# Binder mutations against a bacterial HTH ArsR-type domain-containing protein

Target sequence: MTNQVFAALADPHRREILLRLATQGQLTTGELTADLNMSRQGATRHLLILQEAGLVHSHREGRTIYRKLNAEPLRGTTEWIQSLEIKWDAALDRLSSTYSDPTM

Starting binder: SEKEKNKKAVEKIIDYLKIMIKEVEKEMAKGKSDEEIAIIIILMALIGGFPLLPLAKIALKYKNNAEELLKYLKKQLKRLEKIRKLMQ

Predicted structure:
């Protein structure tokens, strides 16, 4: 379990970058900057942080550098989420019970 | 107030479930693998934060079956809409 992955996910721009890579496959820095309204310098800095966390891999095809999601480090975060005692069904049942029998 | 906080939370959950359902349907139509779709939903749950984090666990559970994930999300949307009605 790495704190580096959680730190990388803390910034909303980095989360949006990851979502775009997940849905679009691979993208260049230019494509990300155009869609996310951020400077090229800002996007490059975010991508470096994501690469250091292992969440982004980059590869070159000719003169172009493509960025791709690496989902493997997210496995640790899903294991952490699985360890939480947050019970979806129990939470919804509690809400339903609370408002079905209003004690007013 | 606690009731107003709960109403806002319920609305946030409903909004996210609708977006997740639409995204699953869209990505299935594109031919994305079940695991790719689960990863997208995991990321959406992480972006939404608490109280949406349990949906990341659900997406992991159904990582090999996007059809069942979609059915589950639709069922949860109906449950949340009923709860919203109970809250007025």
């Amino acid at each position: 379990m790495t704190n580096q992955v959680f730190a990388a996910l803390a910034d909303p721009h980095r989360r949006e970058i990851l979502l775009r890579l997940a849905t679009q496959g691979q993208l260049t820095t230019g494509e990300l900057t155009a869609d996310l309204n951020m400077s090229r310098q800002g996007a490059t800095r975010h991508l470096l942080i994501l690469q250091e966390a292992g969440l982004v891999h980059s590869h070159r095809e000719g003169r172009t550098i493509y960025r791709k999601l690496n989902a493997e480090p997210l496995r640790g975060t899903t294991e952490w989420i699985q360890s939480l005692e947050i019970k979806w069904d129990a939470a919804l049942d509690r809400l339903s019970s609370t408002y079905s029998d209003p004690t007013m | 107030s606690e009731k107003e906080k709960n109403k806002k939370a319920v609305e946030k959950i409903i909004d996210y479930l609708k977006i997740m359902i639409k995204e699953v349907e869209k990505e299935m139509a594109k031919g994305k693998s079940d695991e790719e779709i689960a990863i997208i939903i995991i990321l959406m749950a992480l972006i939404g934060g608490f109280p949406l984090l349990p949906l990341a666990k659900i997406a992991l559970k159904y990582k090999n079956n996007a059809e069942e994930l979609l059915k589950y999300l639709k069922k949860q949307l109906k449950r949340l809409e009923k709860i919203r009605k109970l809250m007025q």

All structures and binding effects described here are computed, not measured.

## Arg79Gln

Predicted affinity falls with Arg79Gln, so the starting design remains the reference. In binder helix 4, Arg79 forms salt bridges with target Asp89 and Asp93 and lies against Leu92. Glutamine keeps only the Leu92 contact, and binder Ile83 loses its own contact with that leucine. The acidic pair probably calls for a positive partner, which a neutral amide cannot supply.

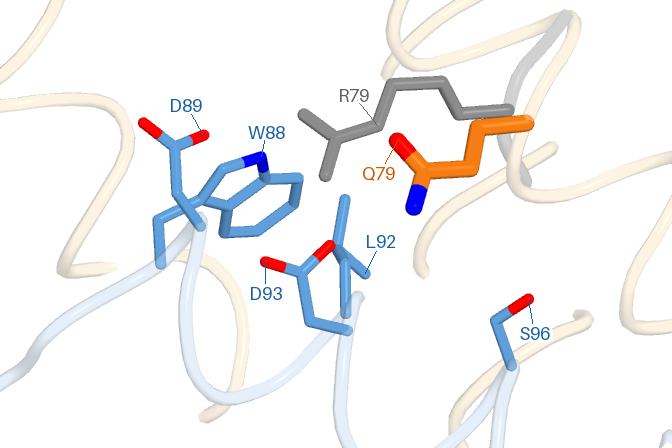
Arg79Gln near target Asp89, Leu92 and Asp93, with the old side chain gray, the new one orange and target residues blue. Throughout, dashed lines are the polar contacts of just the one model drawn; the description keeps to bonds found in a majority of the models.

## Ile39Leu

Computed binding goes up sharply with Ile39Leu, and this candidate becomes the reference. The helix 2 side chain moves from target Ala71 to Leu74 and Arg75. Leucine branches farther from the backbone than isoleucine, which may suit both the helix and this surface.

Other contacts shift too. Binder Tyr16 and Ile19 gain target Leu19 and Thr23, respectively, while binder Lys32 loses its hydrogen bond to the Thr23 backbone and Ile40 leaves Ala22 and Thr23. The gain comes despite binder Glu36 approaching the like-charged target Glu72.

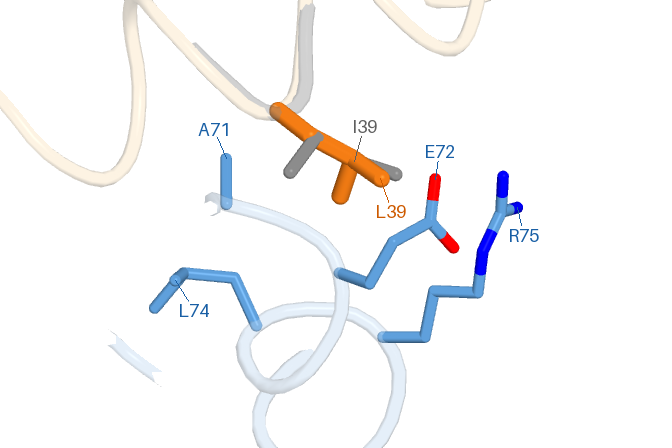
Ile39Leu near target Ala71, Leu74 and Arg75, with the old binder superimposed on the new pose.

## Leu39Val, Leu53His and Leu80Gln

The calculation strongly disfavors Leu39Val, Leu53His and Leu80Gln together, and finds no reliable binding arrangement. In the reference, Leu39 meets target Leu74 and Arg75, Leu53 in helix 3 grazes Leu84 and Ile86, and Leu80 in helix 4 rests on Leu92. Shortening one leucine and making the others polar plausibly weakens hydrophobic packing, but their separate effects are unknown.

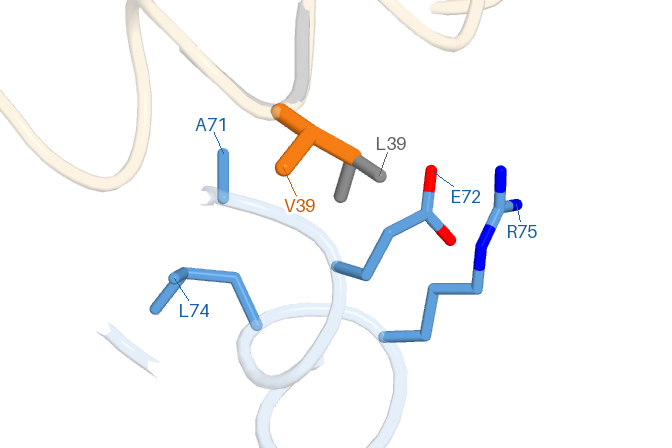
Leu39Val near target Leu74 and Arg75, with the variant superimposed on the earlier pose.

## Ile13Val, Pro51Phe and Tyr72Arg

With Ile13Val, Pro51Phe and Tyr72Arg, the candidate comes out far behind in the prediction. Positions 13 and 51, in helices 1 and 3, only brush target Trp88 before and after. In helix 4, Arg72 loses the marginal contacts that tyrosine makes with Trp88 and Asp89. Farther away, the salt bridge between binder Glu35 and target Arg75 disappears, as do the Tyr16 and Ile19 contacts gained with Ile39Leu. This suggests a shift in how the binder sits, which cannot be assigned to one mutation.

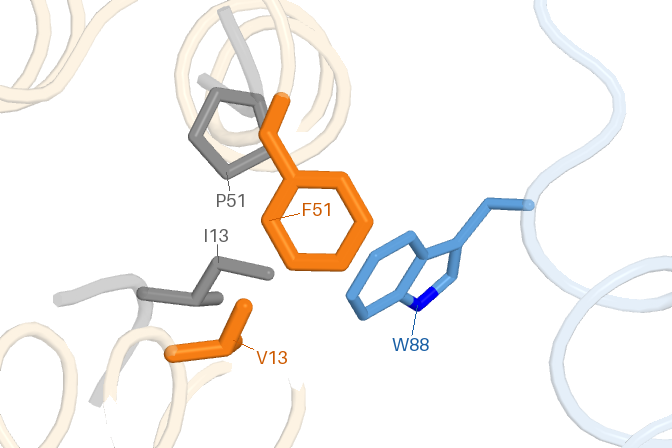
Ile13Val and Pro51Phe beside target Trp88.

## Ile19Leu, Leu46Arg and Pro54Phe

Combining Ile19Leu, Leu46Arg and Pro54Phe gives what is expected to be a much weaker binder. Position 19 in helix 1 still touches target Thr23, and position 54 in helix 3 still touches Ile86 and Trp88. In helix 2, Arg46 adds target Phe6 to leucine's partners, Leu9 and Trp80, but brings a charge among nonpolar side chains. That may be costly, although the other mutations could contribute, and binder Lys57 also loses a hydrogen bond to the target Gln82 backbone.

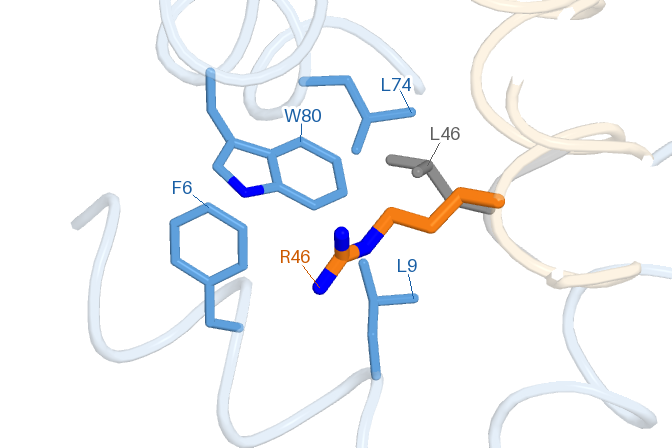
Leu46Arg among target Phe6, Leu9, Leu74 and Trp80.

## Val24Gln

Val24Gln lowers predicted affinity steeply. Neither residue at this helix 1 position makes a lasting target contact, so direct interactions do not explain the result. Binder Asn6, Tyr16 and Ile19 lose contacts along the same helix, while helix 4 gains hydrogen bonds to target Asp89. Valine may support the binder's own packing and thereby position helix 1.

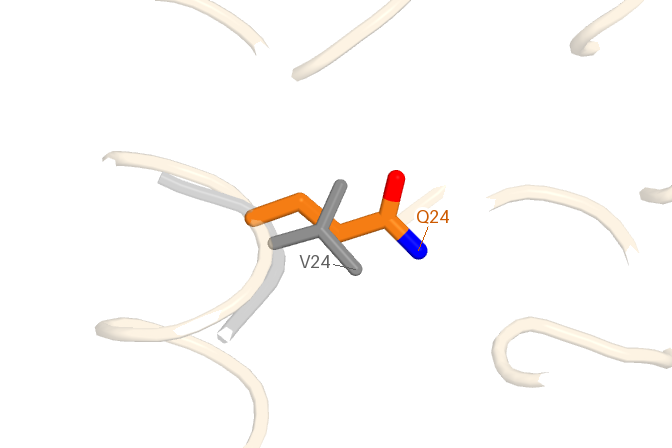
Val24Gln, with the old binder superimposed on the new pose and no target residue close enough to draw.

## Leu55Tyr, Lys57Leu and Tyr72Ala

Leu55Tyr, Lys57Leu and Tyr72Ala put the candidate far behind in the prediction, with no dependable placement on the target. In helix 3 of the reference, Leu55 lies against target Trp88, and Lys57 hydrogen-bonds to the backbone of Gln82 and Leu84. A leucine side chain cannot make those bonds. This is one possible cause, alongside added bulk at position 55 and removal of the binder's Tyr72 ring.

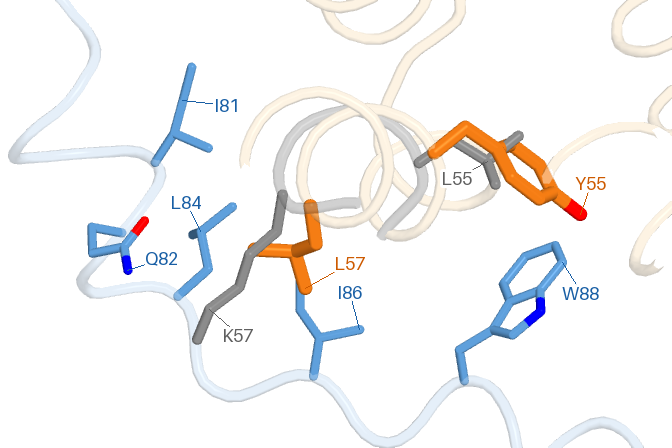
Lys57Leu and Leu55Tyr near target Gln82, Leu84, Ile86 and Trp88, with the variant superimposed on the earlier pose.

## Leu46Phe

Computed binding is essentially unchanged by Leu46Phe, which is not carried forward. The ring keeps leucine's contacts with target Leu9 and Trp80 and also reaches Phe6, Leu74, Thr77 and Ile81. This largely hydrophobic pocket appears to have room for an aromatic residue, but wider contact brings no predicted advantage.

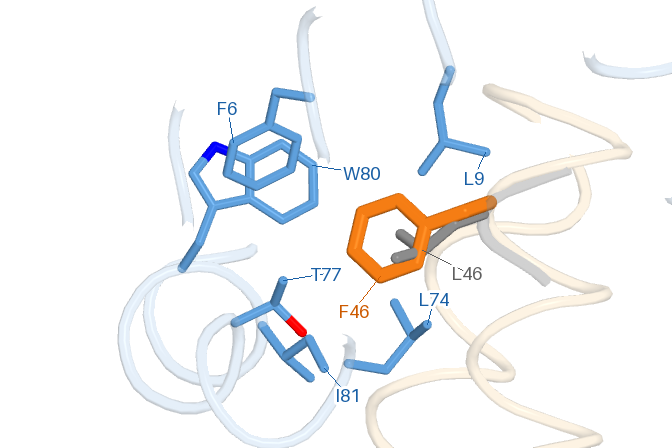
Leu46Phe among target Phe6, Leu9, Leu74, Thr77, Trp80 and Ile81.

## Leu43Ala

Leu43Ala is disfavored by the calculation. From helix 2, Leu43 reaches target Leu55, Leu69, Ala71 and Leu74, whereas alanine only skims the last two. Neighboring binder Ile42 also loses target Leu74 and Ile81. A methyl group is probably too small to fill this nonpolar patch.

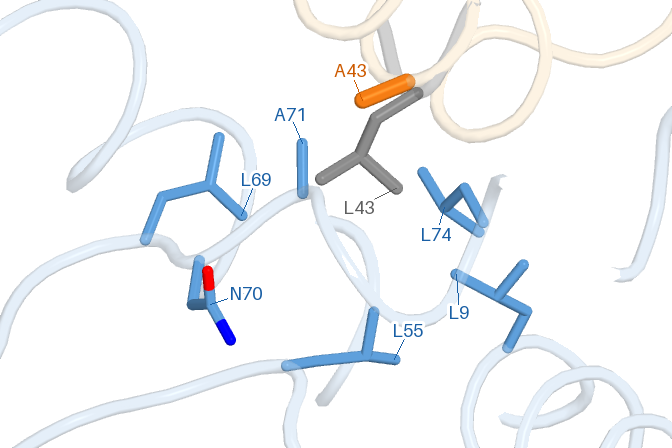
Leu43Ala facing target Leu55, Leu69, Ala71 and Leu74.

## Met87Ile

Predicted affinity holds level with Met87Ile, and the reference stays. Both side chains rest against target Tyr99 from the end of helix 4, suggesting that either nonpolar shape can cover the ring.

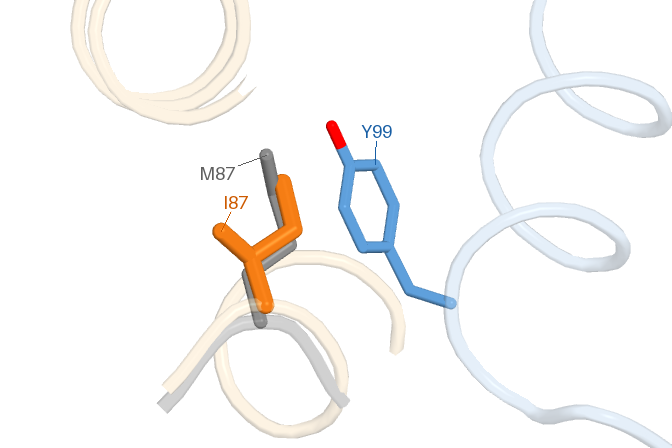
Met87Ile beside target Tyr99.

## Tyr16Trp

Tyr16Trp comes out about even in the prediction and is not retained. Either aromatic residue in helix 1 lies against target Leu19. Binder Lys26 gains a hydrogen bond to the target Thr23 backbone, while binder Ile19 and Leu43 lose contacts with Thr23 and Ala71, respectively. These changes may offset one another.

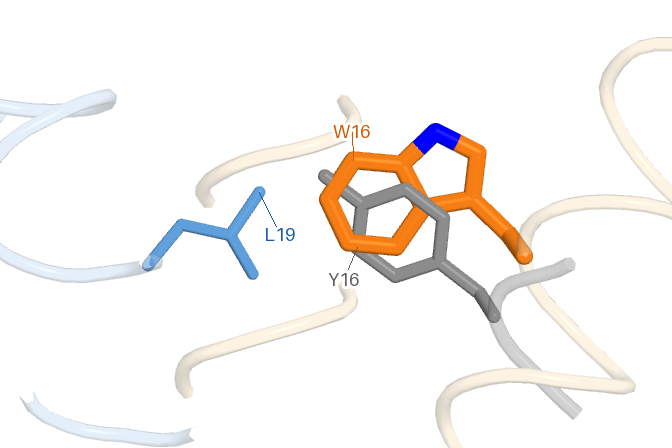
Tyr16Trp beside target Leu19.

## Leu53Phe

The calculation shows no preference for Leu53Phe, so leucine stays. Its faint contacts with target Leu84 and Ile86 disappear with phenylalanine, implying that they contribute little.

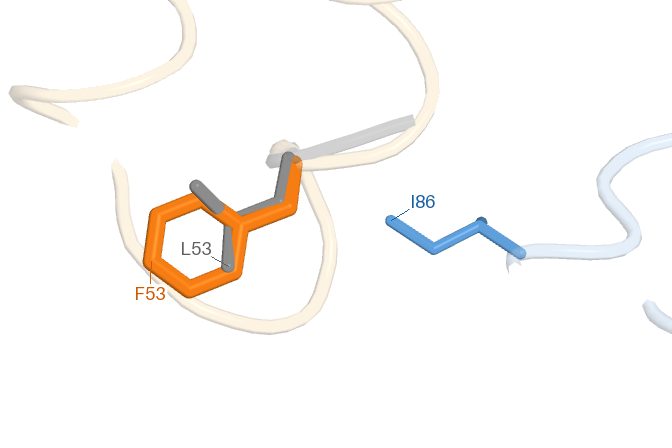
Leu53Phe near target Ile86.

## Leu39Tyr

Leu39Tyr leaves computed binding about where it was, and the reference is kept. Tyrosine preserves the contacts with target Leu74 and Arg75 and extends to Thr78. Like leucine, it is unbranched at the beta carbon, a feature that may matter more here than size.

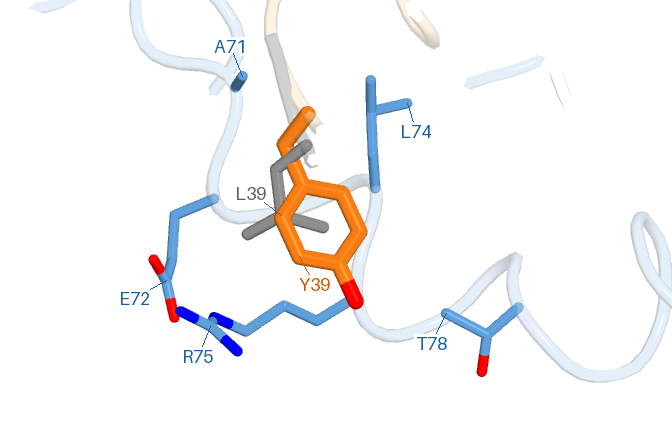
Leu39Tyr near target Leu74, Arg75 and Thr78.

## Lys3Arg, Glu23Val and Ile40Tyr

The candidate with Lys3Arg, Glu23Val and Ile40Tyr is expected to be a stronger binder and becomes the reference. In helix 1, Arg3 keeps lysine's contact with target Tyr99, and Val23 settles against Ala22, which glutamate hardly reaches. In helix 2, Tyr40 covers target Leu69 and Ala71, where isoleucine only grazes Ala71. Binder Lys26 gains a hydrogen bond to the Ala22 backbone, although binder Leu43 and Lys57 lose some packing. Better coverage of nonpolar surface is a plausible explanation, but no mutation can be credited individually.

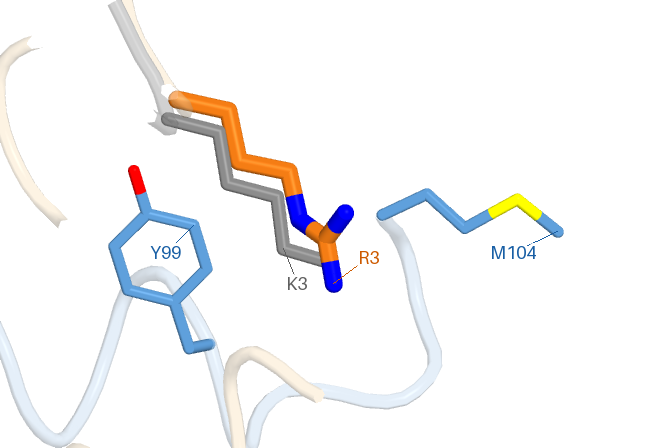
Lys3Arg near target Tyr99 and Met104.

## Asn6His, Lys63Arg and Gln88Asn

Predicted affinity scarcely moves with Asn6His, Lys63Arg and Gln88Asn, and none is adopted. In helix 1, histidine reproduces asparagine's packing against target Leu95 and Tyr99 and its hydrogen bond to Tyr99. Binder loop positions 63 and 88 make no persistent target contact before or after.

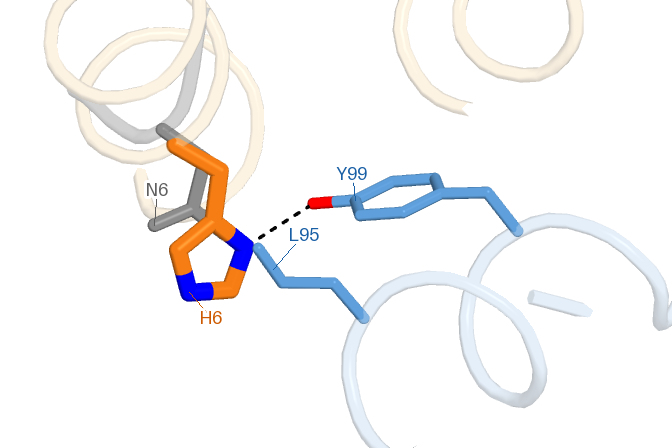
Asn6His beside target Leu95 and Tyr99.

## Glu35Arg, Leu43Tyr and Lys57His

Computed binding drops steeply with Glu35Arg, Leu43Tyr and Lys57His, and the predicted arrangement becomes unreliable. Glu35 in helix 2 pairs with target Arg75, so arginine there would replace attraction with repulsion. Tyrosine may crowd the site that Leu43 occupies among target Leu9, Leu69 and Leu74. Histidine may be too short for the bonds from Lys57 to the target backbone. Any of these could contribute.

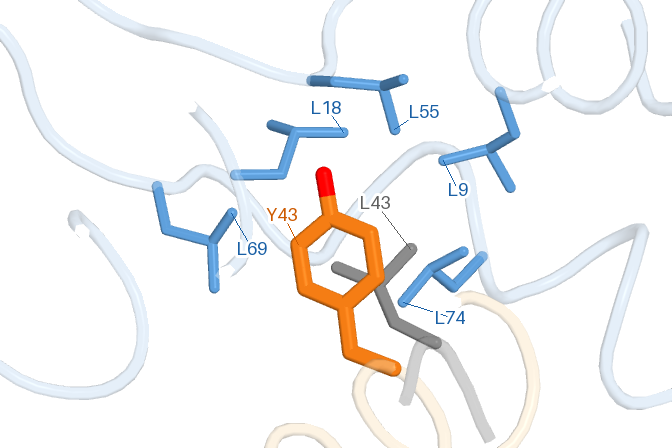
Leu43Tyr near target Leu9, Leu18, Leu55, Leu69 and Leu74.

## Val10Glu, Glu35Ser and Gln76Leu

Val10Glu, Glu35Ser and Gln76Leu are jointly disfavored by the calculation. Glu10 in helix 1 loses valine's light contact with target Leu95, Ser35 gives up the salt bridge to Arg75, and Leu76 in helix 4 loses glutamine's hydrogen bond and packing with Trp88. Binder Asn6 also separates from target Tyr99. The lost polar pairings probably matter, though their individual shares are unresolved.

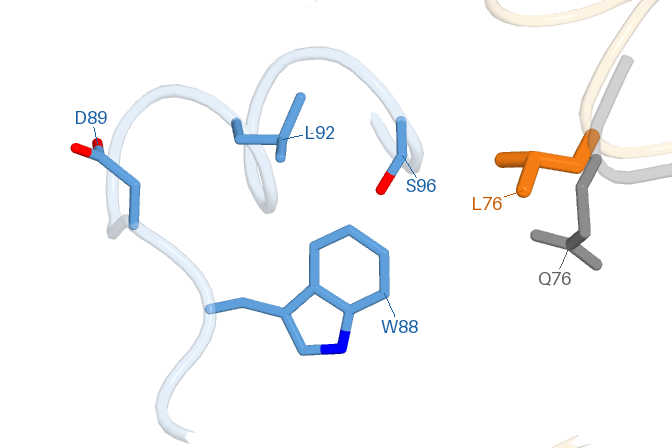
Gln76Leu near target Trp88, Asp89 and Leu92.

## Arg3Ser, Leu46Arg and Pro51Lys

Predicted affinity falls with Arg3Ser, Leu46Arg and Pro51Lys, leaving the reference in place. Ser3 hardly reaches target Tyr99, and binder Asn6 loses its packing against Leu95 and Tyr99. Arg46 keeps target Leu9 but loses Phe6 and Trp80, while position 51 remains marginal to Trp88. Both candidates containing Arg46 fall behind, consistent with a pocket that prefers nonpolar residues, but neither isolates that mutation.

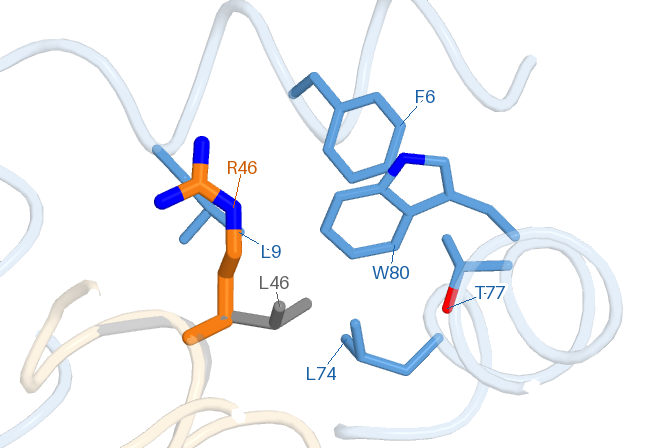
Leu46Arg near target Phe6, Leu9 and Trp80.

## Resulting design and what the predictions favor

The best design carries Ile39Leu together with Lys3Arg, Glu23Val and Ile40Tyr. It comes out far ahead of the start in the prediction, and its interface is modelled with confidence.

Final binder: SEREKNKKAVEKIIDYLKIMIKVVEKEMAKGKSDEEIALYIILMALIGGFPLLPLAKIALKYKNNAEELLKYLKKQLKRLEKIRKLMQ

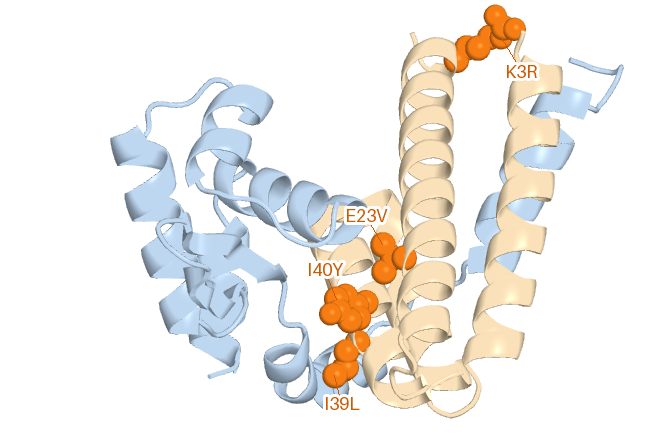
The final complex, with the target pale blue, the binder pale orange and side chains that differ from the start as orange spheres.

The predictions favor a hydrophobic face on binder helix 2: leucine or tyrosine at 39 against target Leu74 and Arg75, leucine at 43 against Leu9, Leu69 and Leu74, and leucine or phenylalanine at 46 against Phe6, Leu9 and Trp80. Val23 and Tyr40, favored as part of a group with Arg3, extend the coverage to target Ala22, Leu69 and Ala71. Binder Pro54 and Leu55 meet target Trp88, while Leu80, Ile83, Leu86 and Met87 line the target helix from Leu92 to Tyr99.

Among polar contacts, the clearest predicted preference is for binder Arg79 opposite target Asp89 and Asp93. Combined mutations also suggest keeping Glu35 opposite target Arg75, Lys57 at the Gln82 and Leu84 backbone, and Gln76 at Trp88. Asparagine or histidine at binder position 6 supplies the hydrogen bond to Tyr99.

The calculations argue against isoleucine at binder position 39, alanine at 43, glutamine at 79 and, less certainly, arginine at 46. They also strongly disfavor glutamine at 24, even though it lies away from the target. Enlarging the side chain at 16, 39, 46 or 53 of the best design at each stage yields no predicted gain on its own.